Fitting a minibinder to 7-carboxy-7-deazaguanine synthase

A surface made largely of loops poses a mixed chemical problem. Exposed backbone needs hydrogen-bond partners, prolines and leucines offer nonpolar patches, and arginines combine a positive charge with a flat face. A binder has to replace the water around these groups with something at least as suitable. Here the surface belonged to 7-carboxy-7-deazaguanine synthase from Hyperthermus butylicus, and the binder was a 64-residue protein with two helices. All the structures and binding effects described were computed, and none was measured.

Target sequence: MSRSARRKTSALNTVLRVVEVFASIQGEGPFTGTYSVFVRLAGCNLRCPFCDTRYAWSLEAGKPLGVEELVEEIARYEPSLVVITGGEPLLQRHPLNSLVEGLESLGLRVQLETNGILPAPARDEQLWRVYHVVSPKDVPVRVPGAKLHPSWVDYARATGRAWFKFLVANEQHVREVAEYVAKLGIPRSRVYIMPLTPEKLDMKELLELHSRIASLAVKWRLNFSPRLHLLVQLP

Starting binder: QFTEEEYEEFSEVNEKIYERMAKKYEEKGHNYEKYGGFPNEDYEEYMRFFERAYEEFERRRRRR

Predicted structure:
């Protein structure tokens, strides 16, 4: 491959619009507690009223970064996990597959966070091999436009690499989640419920909410996700 | 916080945006149904359609 073949094609398919890159602890879902580098991609296909990363919604939130440069930046943190989030990262699917390829070539473990509106990975995509935490926004708050793509259930069954995470505030929400996952055929072992945290809770209130939702997870035989980074005051 | 009518209204709008983009991709030889997502250029176009549509939806909602 000549040097000239790399010049302009890399700009089109090897560039991501990136809001931020930072190290922290994965505070949610099956990898809770893992030393992670977060890559937040710009753009979202939802406007959830409870979103805590609204600054990632618009196109202008992200700066263009080359995938090769981004891989090098991530690697310098020596992460145990790379969390790709956003906005909605699957909007940038083609260069995202290039990023995953680069990270996997260095032996880095990757997890994607998605609202599940766009289809699950195909077998010939690099994204097929990474872990996915899917957060449908169809229940308990029915966010307009948030219909979960049915391929995510098939992908989870075929690969074992996807989990489904739902924000809940009370038992009625948990009941709605349970009905939803049963209707879609999502096994309980793949389902997490997580506290829906109001914007301004003090630490006591935050712990009390965690306790209530964890108790409901036990009662309903679902997995519990904390928001651990909030409890330990990390980004 | 959203009524069922509001959910259905914007869900239909959003589905039409995806259908428009999927047809455009298929005309370019891409398999949108299999892969989803967009090249960078088409990603920006999708976001412009989405943002305009959502702003109109919110404006109508607030006037009620």
């Amino acid at each position: 491959m000549s040097r000239s073949a790399r010049r302009k094609t890399s700009a089109l398919n090897t560039v991501l619009r990136v809001v931020e890159v930072f190290a922290s602890i994965q505070g949610e879902g099956p990898f809770t507690g893992t030393y992670s580098v977060f890559v937040r991609l710009a753009g979202c296909n939802l406007r959830c009223p409870f979103c805590d990363t609204r600054y990632a919604w618009s196109l202008e939130a992200g700066k263009p970064l080359g995938v090769e440069e981004l891989v090098e930046e991530i690697a310098r943190y020596e992460p145990s996990l790379v969390v790709i989030t956003g906005g909605e990262p699957l909007l940038q699917r083609h260069p995202l597959n290039s990023l995953v390829e680069g990270l996997e070539s260095l032996g880095l473990r990757v997890q994607l966070e998605t609202n599940g509106i766009l289809p699950a990975p195909a077998r010939d995509e690099q994204l097929w091999r990474v872990y996915h935490v899917v957060s449908p926004k169809d229940v308990p708050v029915r966010v307009p436009g948030a219909k979960l793509h049915p391929s995510w259930v098939d992908y989870a069954r075929a690969t074992g690499r996807a989990w489904f995470k739902f924000l809940v505030a009370n038992e009625q929400h948990v009941r709605e989640v349970a009905e939803y996952v049963a209707k879609l055929g999502i096994p309980r072992s793949r389902v997490y419920i997580m506290p829906l945290t109001p914007e301004k809770l003090d630490m006591k209130e935050l712990l009390e909410l965690h306790s209530r939702i964890a108790s409901l997870a036990v009662k309903w035989r679902l997995n519990f996700s904390p928001r651990l980074h909030l409890l330990v005051q990390l980004p | 916080q959203f009524t069922e009518e509001e959910y259905e209204e914007f869900s239909e709008v959003n589905e039409k945006i995806y259908e428009r983009m999927a047809k455009k991709y298929e005309e370019k030889g891409h398999n949108y149904e299999k892969y989803g997502g967009f090249p960078n250029e088409d990603y920006e176009e999708y976001m412009r359609f989405f943002e305009r549509a959502y702003e109109e939806f919110e404006r109508r909602r607030r006037r009620r």

Each mutant was built from the working design, the best one so far, and compared with it.

The first mutant combined Y7F, Y35D and Y43L, and was predicted to bind far better. In the binder's first helix, Phe7 kept the tyrosine's contacts with target Asp138, Arg142, Val143 and Pro144 and added Ala146. In the connecting loop, Tyr35 had reached target Arg93, Ala122, Asp124 and Glu125. Asp35 only grazed Arg93 and His94, while binder Gly36 gained a backbone hydrogen bond to Arg93. In the second helix, Leu43 gave up the tyrosine's hydrogen bonds to the target backbone but stayed against Leu59, Leu91 and Gln92. A compact hydrocarbon may suit that leucine-lined patch, although this mutant could not separate the effects. All three mutations were carried forward.

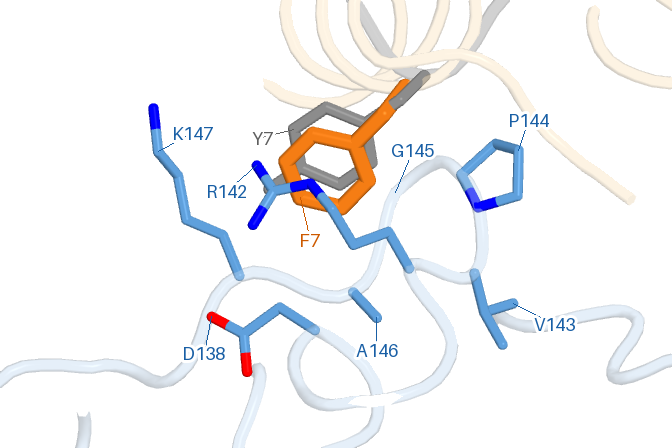
Y7F, with the old side chain in gray, the new one in orange, and target Asp138 and Arg142 through Lys147 in blue. Only one of the repeated predictions is pictured each time, with dashes for its possible hydrogen bonds; the discussion ignores those that don't recur across predictions.

Y54Q, in the second helix, was predicted to be strongly deleterious and was dropped. Tyr54 had rested against target Arg47, but the glutamine mutant could not be placed reliably on the target, so its contacts were unknown. An aromatic ring offers arginine a broad surface, which a flexible amide may have failed to replace.

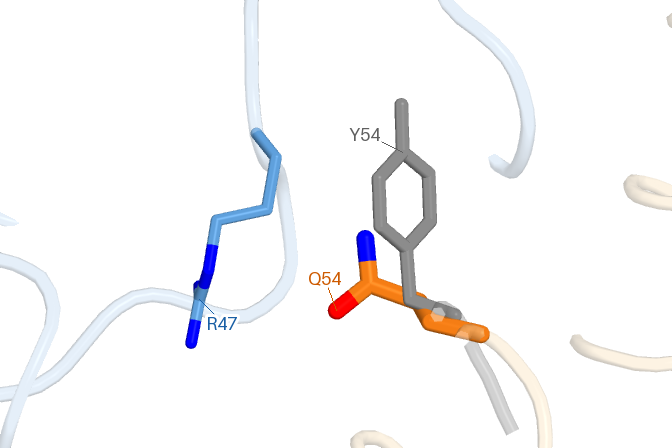
Y54Q beside target Arg47.

Together, F2Y, S11T and E51D made the design far less likely to bind, by the model, and the set was discarded. Near the binder's amino terminus, Phe2 had touched target Pro49 and Pro144, whereas Tyr2 kept only Pro144. Thr11 preserved serine's hydrogen bond to the backbone of target Gly145, and Asp51 preserved glutamate's salt bridge to target Arg47. A hydroxyl near the prolines or a shorter acid might have been costly, but neither was tested alone.

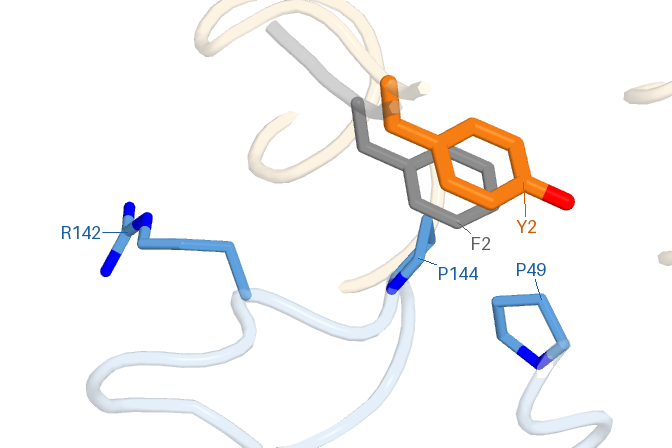
F2Y with target Pro49, Arg142 and Pro144.

N40D, at the start of the second helix, was expected to reduce affinity sharply, so Asn40 stayed. The asparagine had lain against target Pro95, and the aspartate touched both Pro95 and His94. Elsewhere, binder Glu41 lost contact with target Leu12. These shifts did not readily explain so large an effect, though partly burying a new charge could have contributed.

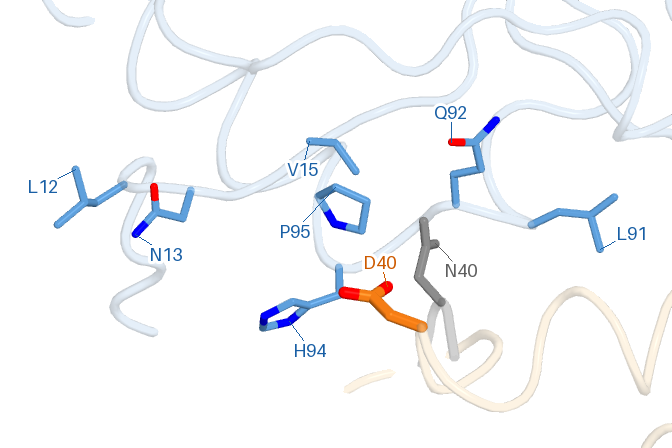
N40D among target residues including Leu12, Val15, His94 and Pro95.

P39S, in the connecting loop, was predicted to destabilize the complex greatly and was not kept. Both proline and serine only brushed target His94, so direct contact offered little explanation. Proline restricts the backbone and may have helped position the second helix. Consistent with that, binder Glu41 and Met47 lost their respective contacts with target Leu12 and Leu59.

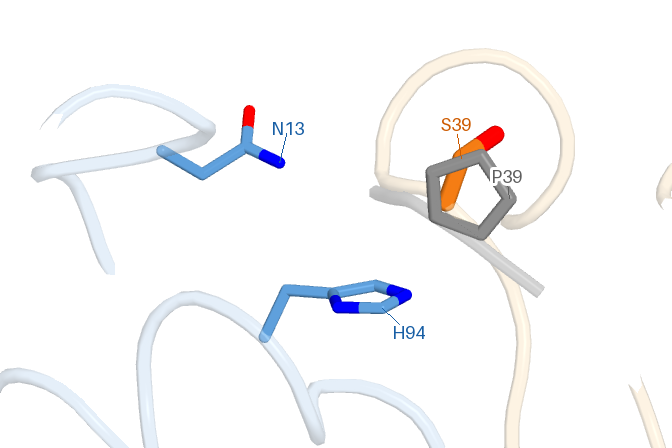
P39S near target Asn13 and His94.

E8Q, in the first helix, was predicted to be roughly neutral, and the working design stood. Glu8 had no lasting contact with the target, and Gln8 merely skimmed target Arg142. Binder Asn14 lost its hydrogen bond to target Gly145 without an evident net cost. The charge at this peripheral position seemed to matter little.

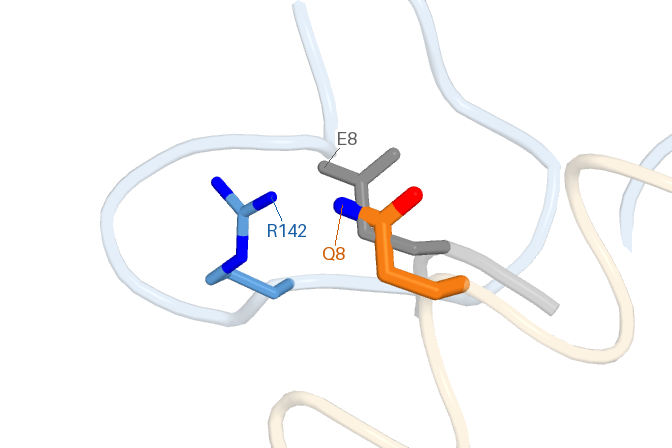
E8Q beside target Arg142.

The mutant carrying D35Y, N40L and M47L was predicted to bind worse and was set aside. Tyr35 recovered its original contacts, including a hydrogen bond to target Asp124, while binder Gly36 lost its bond to Arg93. Leu40 met target Gln92 in place of Pro95. Met47 had fitted against target Gly43 and Leu59, which the shorter, branched Leu47 scarcely reached. Looser packing there was one possible cause among several.

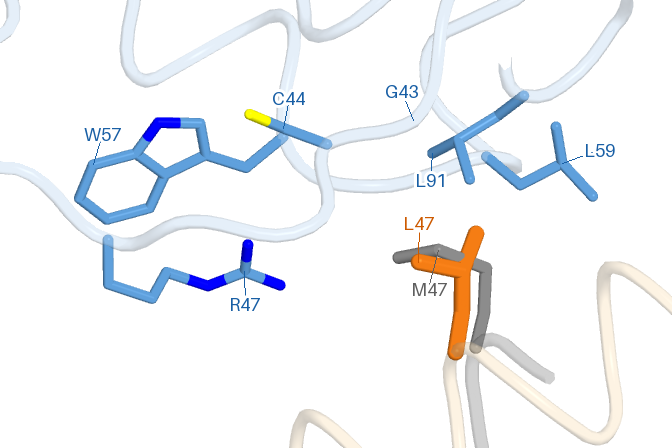
M47L with target Gly43, Cys44, Arg47, Trp57, Leu59 and Leu91.

F7Y was predicted to be slightly beneficial and entered the working design. The restored tyrosine lay against target Arg142, Val143 and Pro144, without phenylalanine's contacts to Asp138 and Ala146, so the contacts did not explain the gain. The reversal did suggest that the first mutant had owed its advantage to Y35D, Y43L or both.

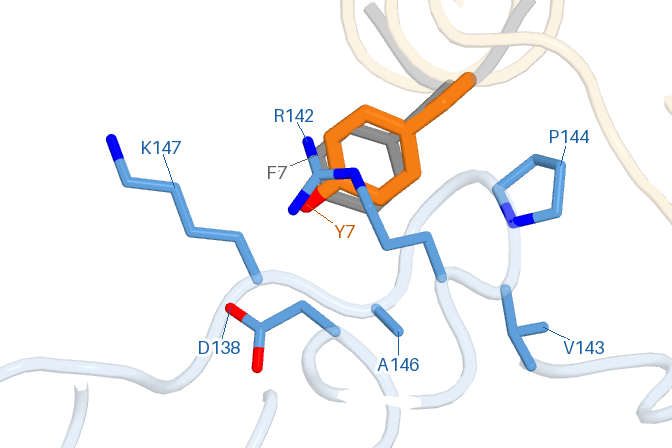
F7Y with target Asp138, Arg142, Val143, Pro144, Ala146 and Lys147.

On its own, S11T was expected to enhance affinity slightly, and it was kept. Threonine retained the hydrogen bond to the backbone of target Gly145 and also nestled against that residue, plausibly because glycine leaves room for an extra methyl group. Binder Glu15 gained a salt bridge to target Lys147. This made F2Y or E51D the likelier source of trouble in the earlier combination, although the background now differed at position 7.

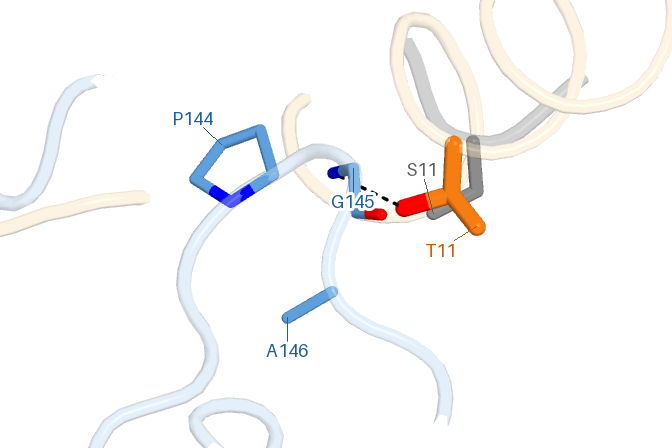
S11T against target Pro144, Gly145 and Ala146.

With K28L, in the first helix, the model judged binding less likely, and Lys28 was retained. The lysine had no persistent partner, while leucine reached target Ser4. However, hydrogen bonds from binder Tyr7 to the target's Ala146 backbone and from binder Tyr18 to target Asn45, both present in the working design, disappeared. A new peripheral contact may have been poor compensation.

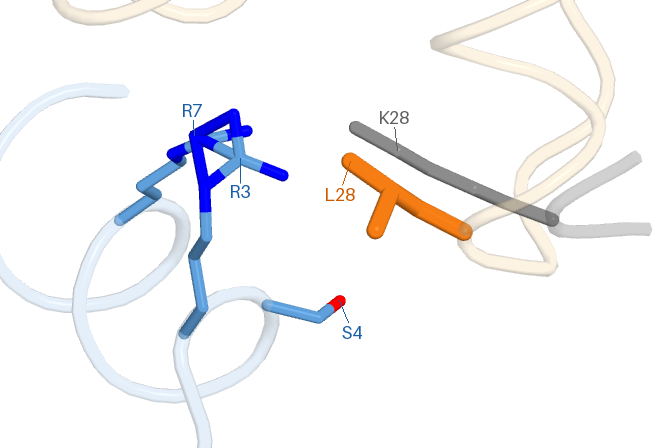
K28L near target Arg3, Ser4 and Arg7.

Combining Y7F, T11S and N14S was predicted to destabilize the complex, and none was adopted. Phe7 could not maintain the tyrosine's hydrogen bond to target Ala146. Ser11 still bonded to target Gly145 but lost threonine's packing. Asn14 had also bonded to the Gly145 backbone, which the shorter Ser14 hardly touched. The hold on this loop appeared to loosen, but because two small gains were undone at once, the cost of N14S itself remained unknown.

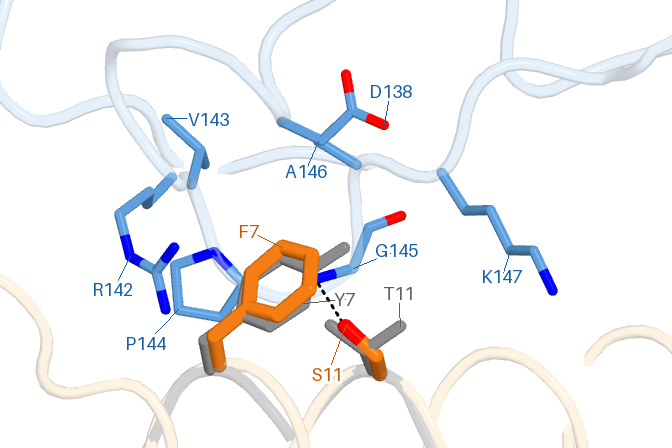
Y7F and T11S with target Asp138 and Arg142 through Lys147.

The Y54R mutant was predicted to bind far worse and was rejected. It yielded no trustworthy bound arrangement to compare with tyrosine's contact on target Arg47. Repulsion between arginines was conceivable, but neutral glutamine had also fared badly, making loss of the ring the simpler inference.

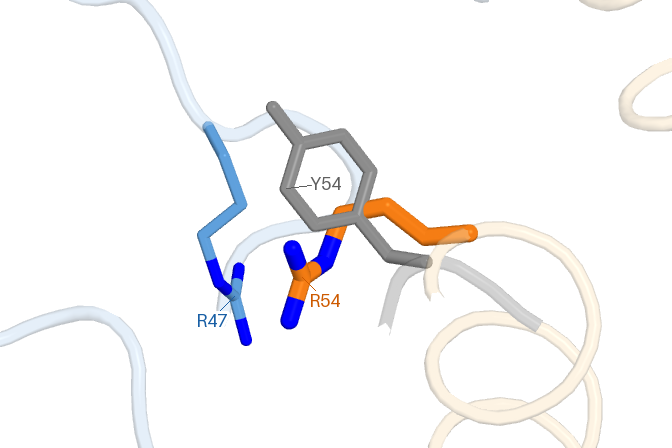
Y54R beside target Arg47.

For Y54W, the prediction was about neutral, so tyrosine remained. Tryptophan kept the contact with target Arg47 and added Pro144, while binder Thr11 and Asn14 lost some of their hold on Gly145. Of the replacements tried here, only the aromatic one was tolerated, supporting the idea that Arg47 favored a ring.

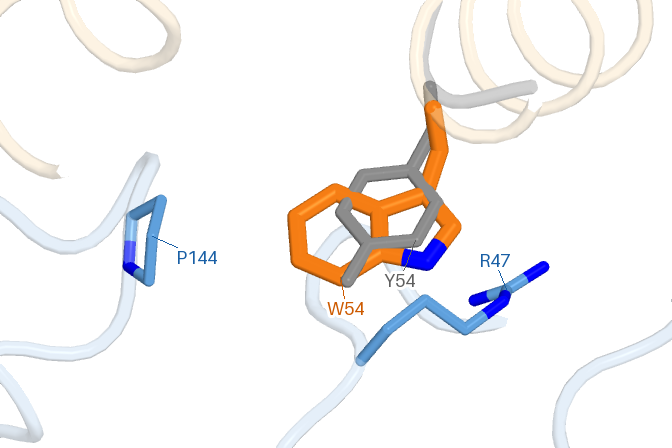
Y54W with target Arg47 and Pro144.

L43I, F50W and F57L, all in the second helix, were together expected to reduce affinity greatly and were not kept. Ile43 held target Leu91 and Gln92 but lost Leu59. Trp50 kept phenylalanine's contacts with target Asn45, Leu46 and Arg47 and added a hydrogen bond to the Asn45 backbone, while Leu57 stayed on Pro144. Farther away, binder Phe2 lost target Pro49, and binder Glu4 lost its salt bridge to Arg142. The altered shapes may have shifted how the binder sat, though no single mutation could be blamed.

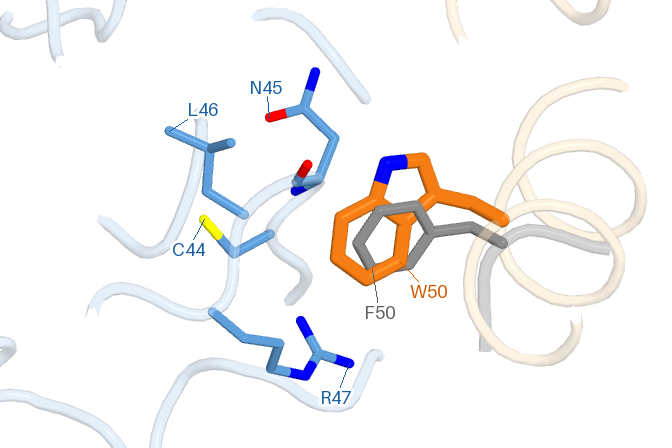
F50W with target Cys44, Asn45, Leu46 and Arg47.

The best design overall carried S11T, Y35D and Y43L. It was predicted to bind far better than the start, with moderate confidence in the modelled interface.

Final binder: QFTEEEYEEFTEVNEKIYERMAKKYEEKGHNYEKDGGFPNEDLEEYMRFFERAYEEFERRRRRR

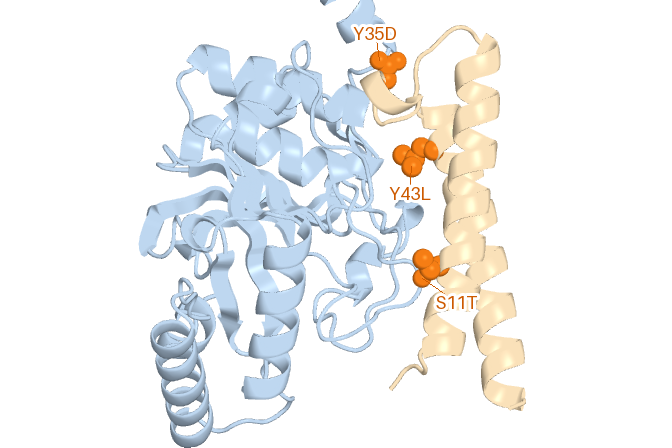
The final complex, with the target in pale blue, the binder in pale orange, and the side chains of S11T, Y35D and Y43L as orange spheres.

Taken together, the predictions favored a binder that covered the target's Arg142 to Lys147 loop with rings and supplied its backbone with hydrogen bonds. Binder Phe2, Tyr7, Phe10 and Phe57 gathered around target Pro144, while Thr11 and Asn14 bonded to Gly145. Tyrosine at 7 and threonine at 11 each held a slight edge. Along the second helix, the favored design placed Leu43 and Met47 against target Leu59, and Phe50 and an aromatic residue at 54 against Arg47. Binder Glu4, Glu15, Glu44 and Glu51 paired with positive target side chains, though their individual worth was not isolated. Around the connecting loop, the predictions favored keeping Pro39 and Asn40, and supported Asp35 only in company with Leu43. They argued against glutamine or arginine at 54, serine at 39, aspartate at 40 and leucine at 28, and against assuming that an added contact makes a better binder.